# A nanobody on the helix and loop of a bacterial heme-binding protein

The starting design is a nanobody that rests its CDR2 and part of its framework along one helix of a bacterial heme-binding protein, reaching across to a neighbouring strand and loop. Every structure and binding outcome here comes from computation rather than experiment.

The target sequence: MLTLAEARAVIEGAIAYARDNNMRMAVVVVDSAGNVVSSDRMDGAALQNIRFAEGKAFASAHYRQTTQALGELYKTRPDRYFGIMNMYPGKIYLVGGGVPLALDGVLVGGVGVAGLPEGVDEKSARAGIEAWMKLRETMKK

The starting nanobody, numbered sequentially rather than by an antibody scheme: QVQLVESGGALVQPGGSLRLSCAASGFTIGDARKRWYRQAPGKEREWVAGMYSEVGVTSYEDSVKGRFTISRDDARNTVYLQMNSLKPEDTAVYYCNVLLGKEYWGQGTQVTVSS

The two are predicted to dock like this:
Amino acid sequence: MLTLAEARAVIEGAIAYARDNNMRMAVVVVDSAGNVVSSDRMDGAALQNIRFAEGKAFASAHYRQTTQALGELYKTRPDRYFGIMNMYPGKIYLVGGGVPLALDGVLVGGVGVAGLPEGVDEKSARAGIEAWMKLRETMKK
Amino acid sequence: QVQLVESGGALVQPGGSLRLSCAASGFTIGDARKRWYRQAPGKEREWVAGMYSEVGVTSYEDSVKGRFTISRDDARNTVYLQMNSLKPEDTAVYYCNVLLGKEYWGQGTQVTVSS
């Protein structure tokens, strides 16, 4: 199960990436059920970005794929694309920046980042995952 | 049958570079979790770098970040650690580790950076 300390590592790594690049964003980490474990919005990020980040985190955990990949997959199926969003109102956002959190093939959650230029949200999310892997490797069993 | 064999360890001067190799036989590494550890004399073994293909990232211990790069060659079934700007503190036996259902370890390769 994803711990709060692990969720914080993901969030802090994602924020460090944005800060190091003089950018502002929101980031949300959810567990395998799609419930928020922790979330941050940087000062100066657009207020709505926390909602977008949550939708990306939820979608990536729920569908076990990046929201970039999901968005590409569903472009040719508007019946499926809009139907899915309506079945989970306020919880699904298929814009890139959502990444599933998995350990040895087992889903443990998702992370979503919103507020950065196109393609950069996902890079920030992956910087968070790098920090998460470092935490896991440097902790004693 | 199942083996990981490290190679490339050597004696180098500070500021030098080395590339370590870890070749697998008896199984295909593929997208398995791949890691490098090191152990200096009298110290506990420590994680250095990892490639976590299941989440699409590489990650590094703070003291080597920006200097070391983990990579792979699927055709050769091999994992690499490129080590640049080596320091005396990097002197250690370096171990390859692959997680594929269970953990596999190599025998280690000695890296010595003389001050």

In CDR2, the binder's Tyr52, Val55, Val57 and Ser59 line the target helix between Arg126 and Glu137, while its Glu54 hydrogen-bonds to the loop backbone at Asp104 and Gly105. Framework Trp47 lies farther along the helix. Three salt bridges join binder to target: Arg35 to Glu137, Glu44 to Lys140, and Asp62 to Lys134.

Each mutant is built on, and compared with, the incumbent, meaning the best design so far.

## Along the helix and beside the loop

Is predicted binding diminished when the binder's valine 57 is changed to leucine? Yes, greatly. Val57 in CDR2 nestles against the target's Arg126, Ile129 and Glu130, whereas the leucine mutant cannot be placed reliably on the target. Both side chains are hydrophobic, so the trouble may be the extra length in a snug site.

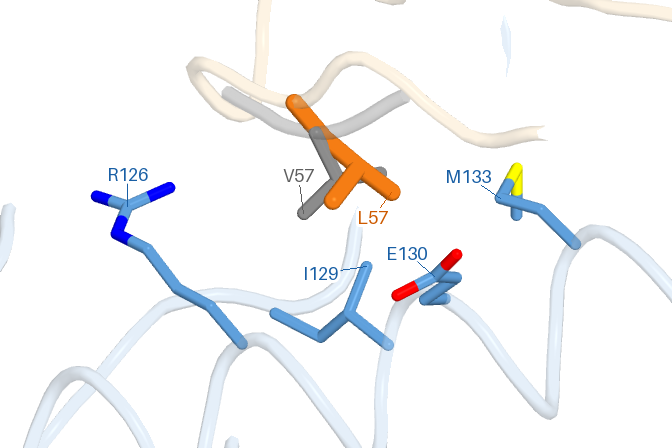
Valine 57 to leucine near Arg126, Ile129, Glu130 and Met133, with the old side chain gray, the new one orange and target residues blue. In every panel, a dashed line is a polar contact in that particular model; the text counts only contacts that most of the models share.

Does arginine 33 to valine compromise the binder's modelled binding? Yes, severely. This CDR1 arginine only grazes the target's Leu103 and Asp104, yet with valine no dependable binding mode emerges. Such light contact hardly explains the loss, though a positive charge near Asp104 may matter.

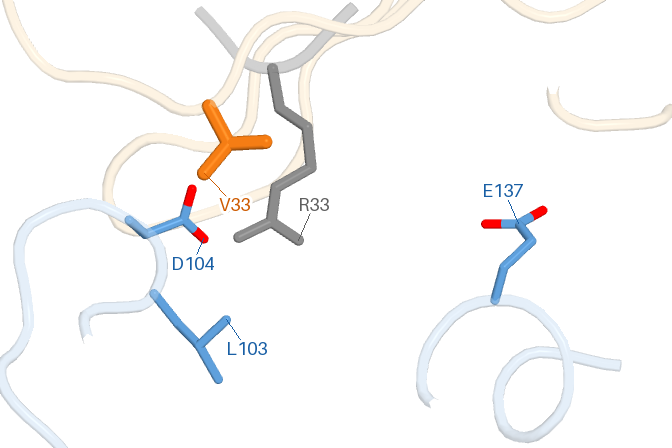
Arginine 33 to valine, with the target's Leu103, Asp104 and Glu137.

Is the binder's serine 59 to histidine good or bad for predicted binding? Very bad. Ser59 sits against the target's Glu130 and hydrogen-bonds to its backbone, and with histidine the arrangement of the complex becomes uncertain. A ring probably cannot fit where a small hydroxyl comes so close to the helix.

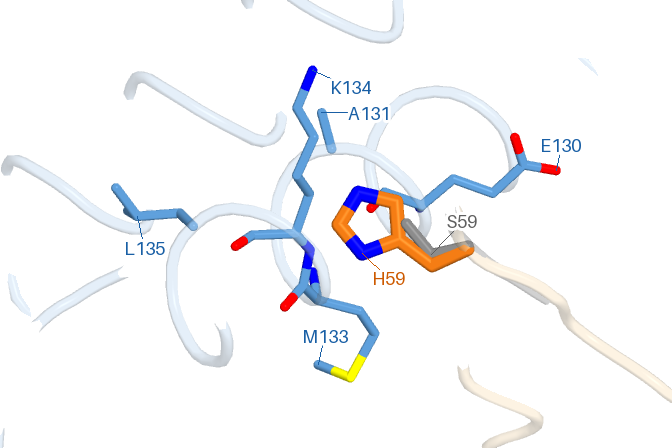
Serine 59 to histidine, laid onto the earlier design's pose beside the target's Glu130, Met133 and Lys134.

## CDR3 and the CDR2 turn

After leucine 100 to lysine, is the binder expected to bind more or less avidly? More avidly, it seems, and this mutant becomes the incumbent. Neither residue at this CDR3 position keeps up a contact with the target, so the interface offers no direct explanation. Lysine may simply suit a water-facing position better.

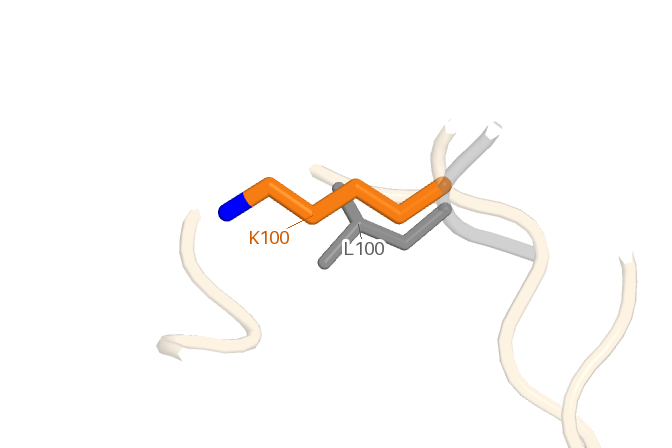
Leucine 100 to lysine, with no target residue close enough to draw.

Does the binder's glutamate 54 to valine damage the modelled interface? Yes, binding likely suffers badly. In the incumbent, Glu54 leans on the target's Ala102 and Asp104 and hydrogen-bonds to the backbone of Asp104 and Gly105. The mutant finds no convincing placement. Valine's side chain cannot hydrogen-bond, which suggests that this polar grip on the loop is an anchor.

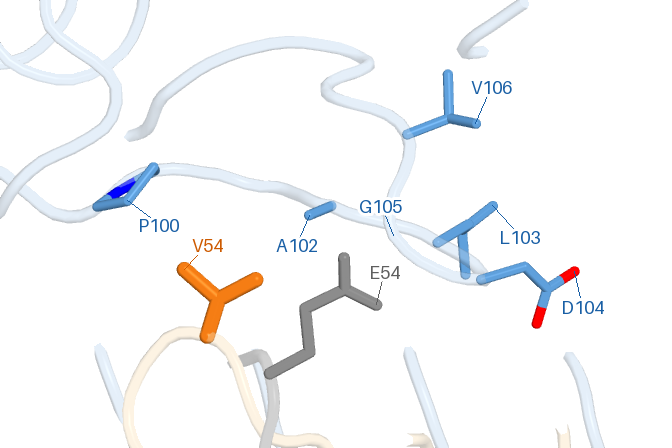
Glutamate 54 to valine, beside the target's Ala102, Leu103, Asp104 and Gly105.

Does serine 53 to proline improve the binder's fit to the target? Yes, predicted binding improves, and Pro53 joins Lys100 in the incumbent. Neither serine nor proline makes a lasting target contact here. Proline restricts the backbone, so it may steady the CDR2 turn that presents Tyr52 and Glu54.

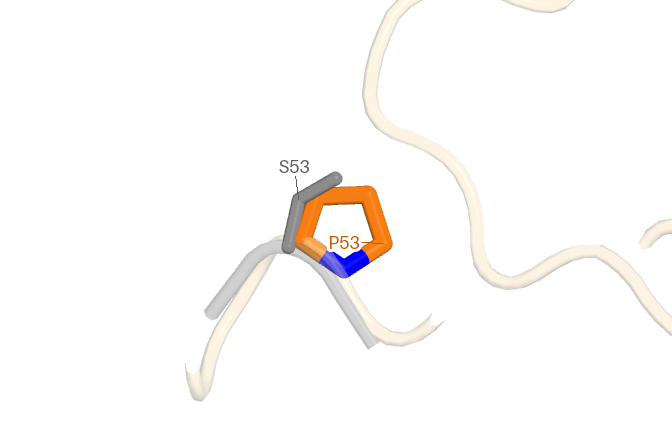
Serine 53 to proline, with no target residue within drawing range.

## Around the target's Arg126 and Asp104

Is computed binding diminished by the binder's glycine 56 to aspartate? No, it is about the same, and the incumbent stays. The backbone hydrogen bond from Gly56 to the target's Arg126 gives way to a salt bridge with that arginine. Meanwhile the binder's Glu54 loses its close fit against the target's Ala102 and Asp104, so gain and loss may cancel.

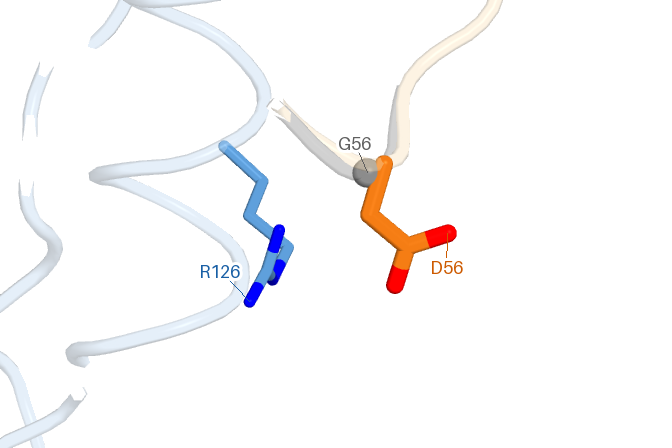
Glycine 56 to aspartate, with the target's Arg126.

Does leucine 99 to arginine compromise the binder's predicted hold? It doesn't; it strengthens it, and Arg99 is carried forward. Leu99 in CDR3 only brushes the target's Asp104, whereas arginine rests against it and forms a salt bridge. A long, positive side chain appears to be the better partner for this acidic loop residue.

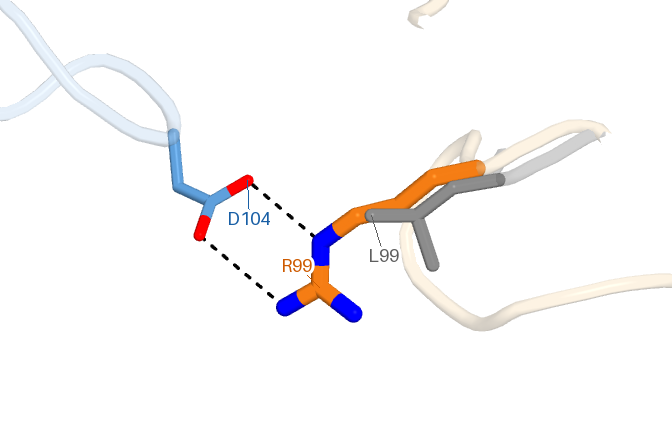
Leucine 99 to arginine, with the target's Asp104.

## The hydrophobic patch at Ile129 and Met133

Good or bad for modelled binding: the binder's valine 55 to proline? Bad, by a wide margin. Val55 sits among the target's Ala102, Ile129 and Met133, and its backbone hydrogen-bonds to Arg126. With proline, the nanobody's position is unresolved. The ring probably bends the turn and disturbs both kinds of contact.

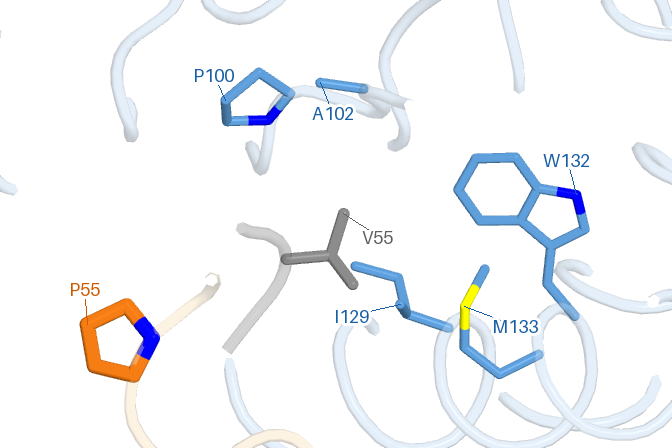
Valine 55 to proline, laid onto the earlier design's pose near the target's Ala102, Ile129 and Met133.

After tyrosine 52 to glycine, should we expect the binder to bind more or less avidly? Far less avidly. Tyr52 lies against the target's Met133 and Glu137 and hydrogen-bonds to the glutamate, while the glycine mutant yields no trustworthy complex. Removing the side chain presumably forfeits both the nonpolar cover and the polar link.

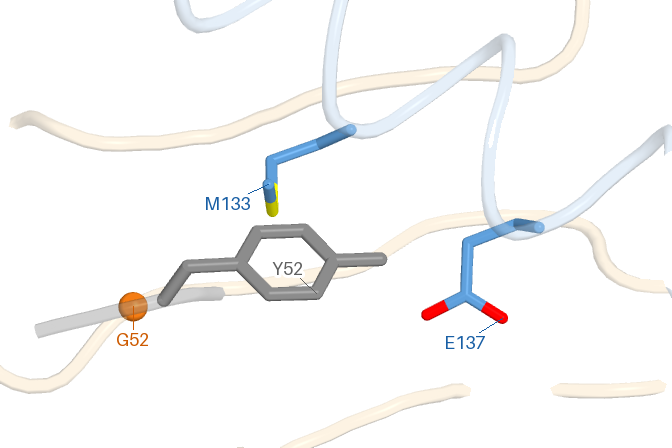
Tyrosine 52 to glycine, laid onto the earlier design's pose with the target's Met133 and Glu137.

Does the binder's valine 57 to isoleucine damage the predicted interface? Yes, binding likely suffers a great deal. Isoleucine keeps valine's contacts with the target's Arg126, Ile129 and Glu130 and even adds Met133, but the binder's Glu54 loses touch with the target's Ala102. As with leucine, one extra carbon seems too much, perhaps because it nudges CDR2 out of place.

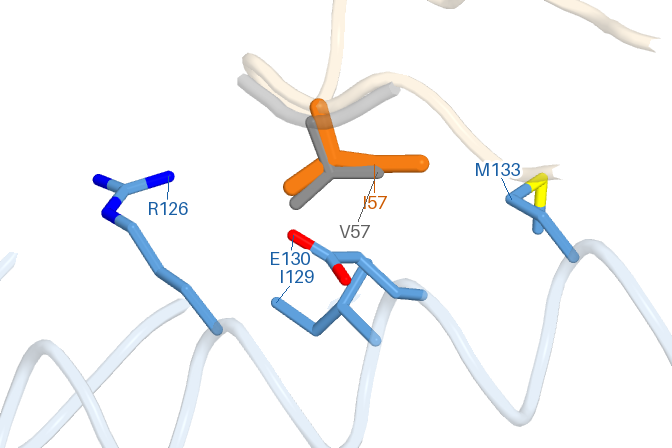
Valine 57 to isoleucine, among the target's Arg126, Ile129, Glu130 and Met133.

## Glu137 and the rim of the helix

Does arginine 35 to tyrosine improve the binder's complementarity with the target? No, predicted binding worsens sharply. Arg35 in CDR1 forms a salt bridge with the target's Glu137, despite lying near the positive Lys140. Tyrosine contacts Glu137 too, but offers a neutral hydrogen bond.

Elsewhere, the binder's Arg99 loses its salt bridge to the target's Asp104 and ends up near Lys140, while the binder's Gly56 regains a backbone hydrogen bond to Arg126. That bond seems poor compensation for two lost charge pairs.

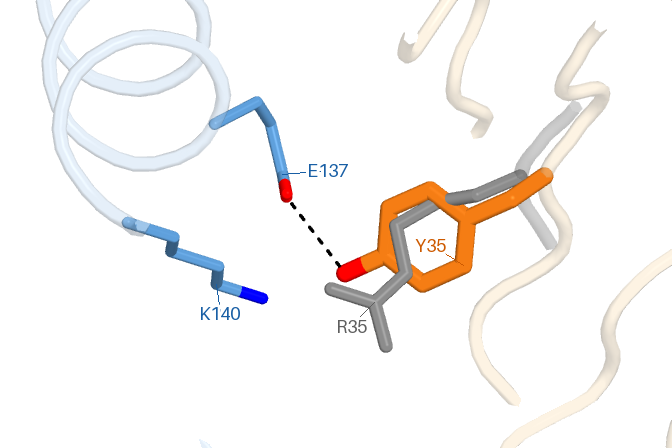
Arginine 35 to tyrosine, with the target's Glu137 and Lys140.

Is predicted binding diminished by the binder's tyrosine 52 to arginine? Yes, drastically. Tyrosine's contacts with the target's Met133 and Glu137 go with no credible arrangement to replace them. Arginine could in principle pair with the glutamate, but a flexible, charged chain is probably a poor substitute for a ring against methionine.

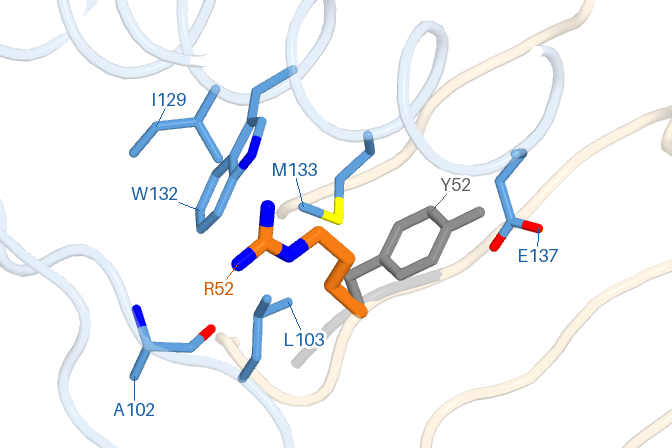
Tyrosine 52 to arginine, laid onto the earlier design's pose near the target's Met133 and Glu137.

Does tyrosine 52 to histidine compromise the binder's computed binding? Yes, heavily, and again the complex is left uncertain. Histidine keeps a ring, but it is shorter and more polar. Together, the three substitutions suggest that this site needs tyrosine's ability to cover the target's Met133 while reaching Glu137.

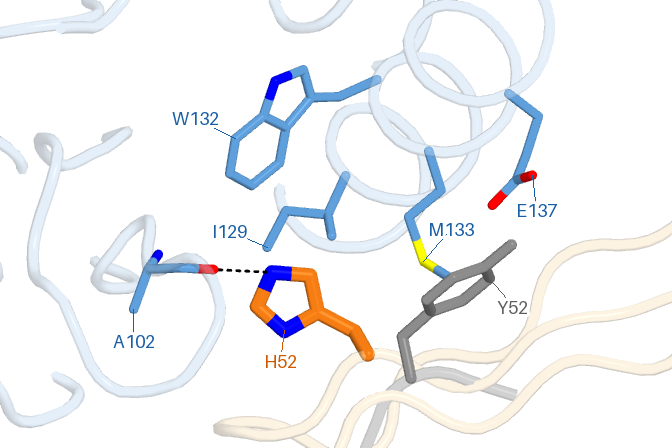
Tyrosine 52 to histidine, near the target's Ile129, Met133 and Glu137.

Is the binder's glycine 56 to leucine good or bad for expected binding? Very bad. The incumbent's Gly56 only skims the target's Arg126. Leucine presses against it, while the binder's Glu54 loses its fit against the target's Ala102 and Asp104. Aspartate caused the same loss but supplied a salt bridge, so leucine may pay that price without the compensation.

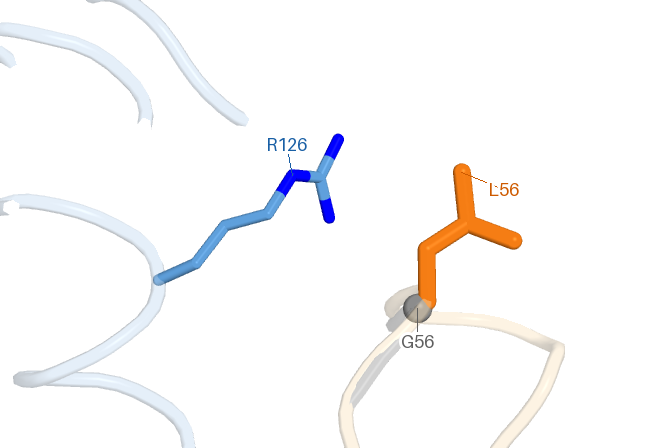
Glycine 56 to leucine, with the target's Arg126.

## What this surface asks of a binder

The best design combines leucine 100 to lysine, serine 53 to proline and leucine 99 to arginine. It is predicted to bind far better than the start, with a confidently modelled interface.

Its sequence: QVQLVESGGALVQPGGSLRLSCAASGFTIGDARKRWYRQAPGKEREWVAGMYPEVGVTSYEDSVKGRFTISRDDARNTVYLQMNSLKPEDTAVYYCNVRKGKEYWGQGTQVTVSS

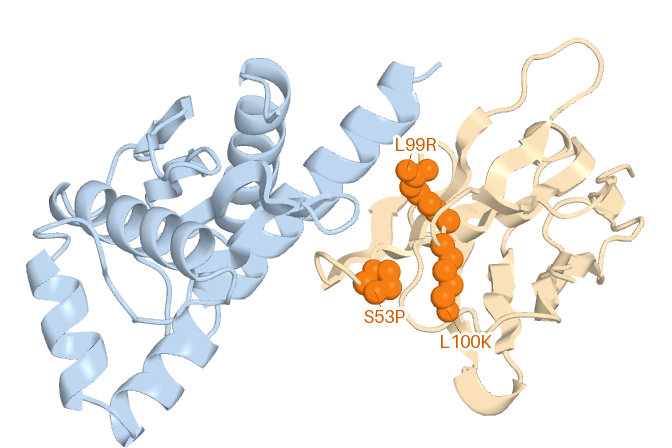
The final complex, with the target pale blue, the binder pale orange and the side chains that differ from the start as orange spheres.

The predictions favor a closely fitted CDR2. That means binder Tyr52 across the target's Met133 and Glu137, compact valines at 55 and 57 around Ile129, a small Ser59 against Glu130, and Glu54 gripping the loop backbone. Position 56 accepts glycine or aspartate beside Arg126.

Around this core, they favor positive charges facing the target's acids. In the final model, the binder's Arg33 and Arg99 both pair with Asp104, and its Arg35 pairs with Glu137. Framework Tyr37, Trp47 and Asp62 add contacts along the helix, though none is tested by mutation. Away from direct contact, Pro53 and Lys100 are preferred.

The predictions argue against extra bulk at binder positions 57 and 59, leucine at 56, proline at 55, and giving up Tyr52, Glu54 or the CDR1 arginines. On this surface, an added contact seems to help only when the existing anchors stay in place.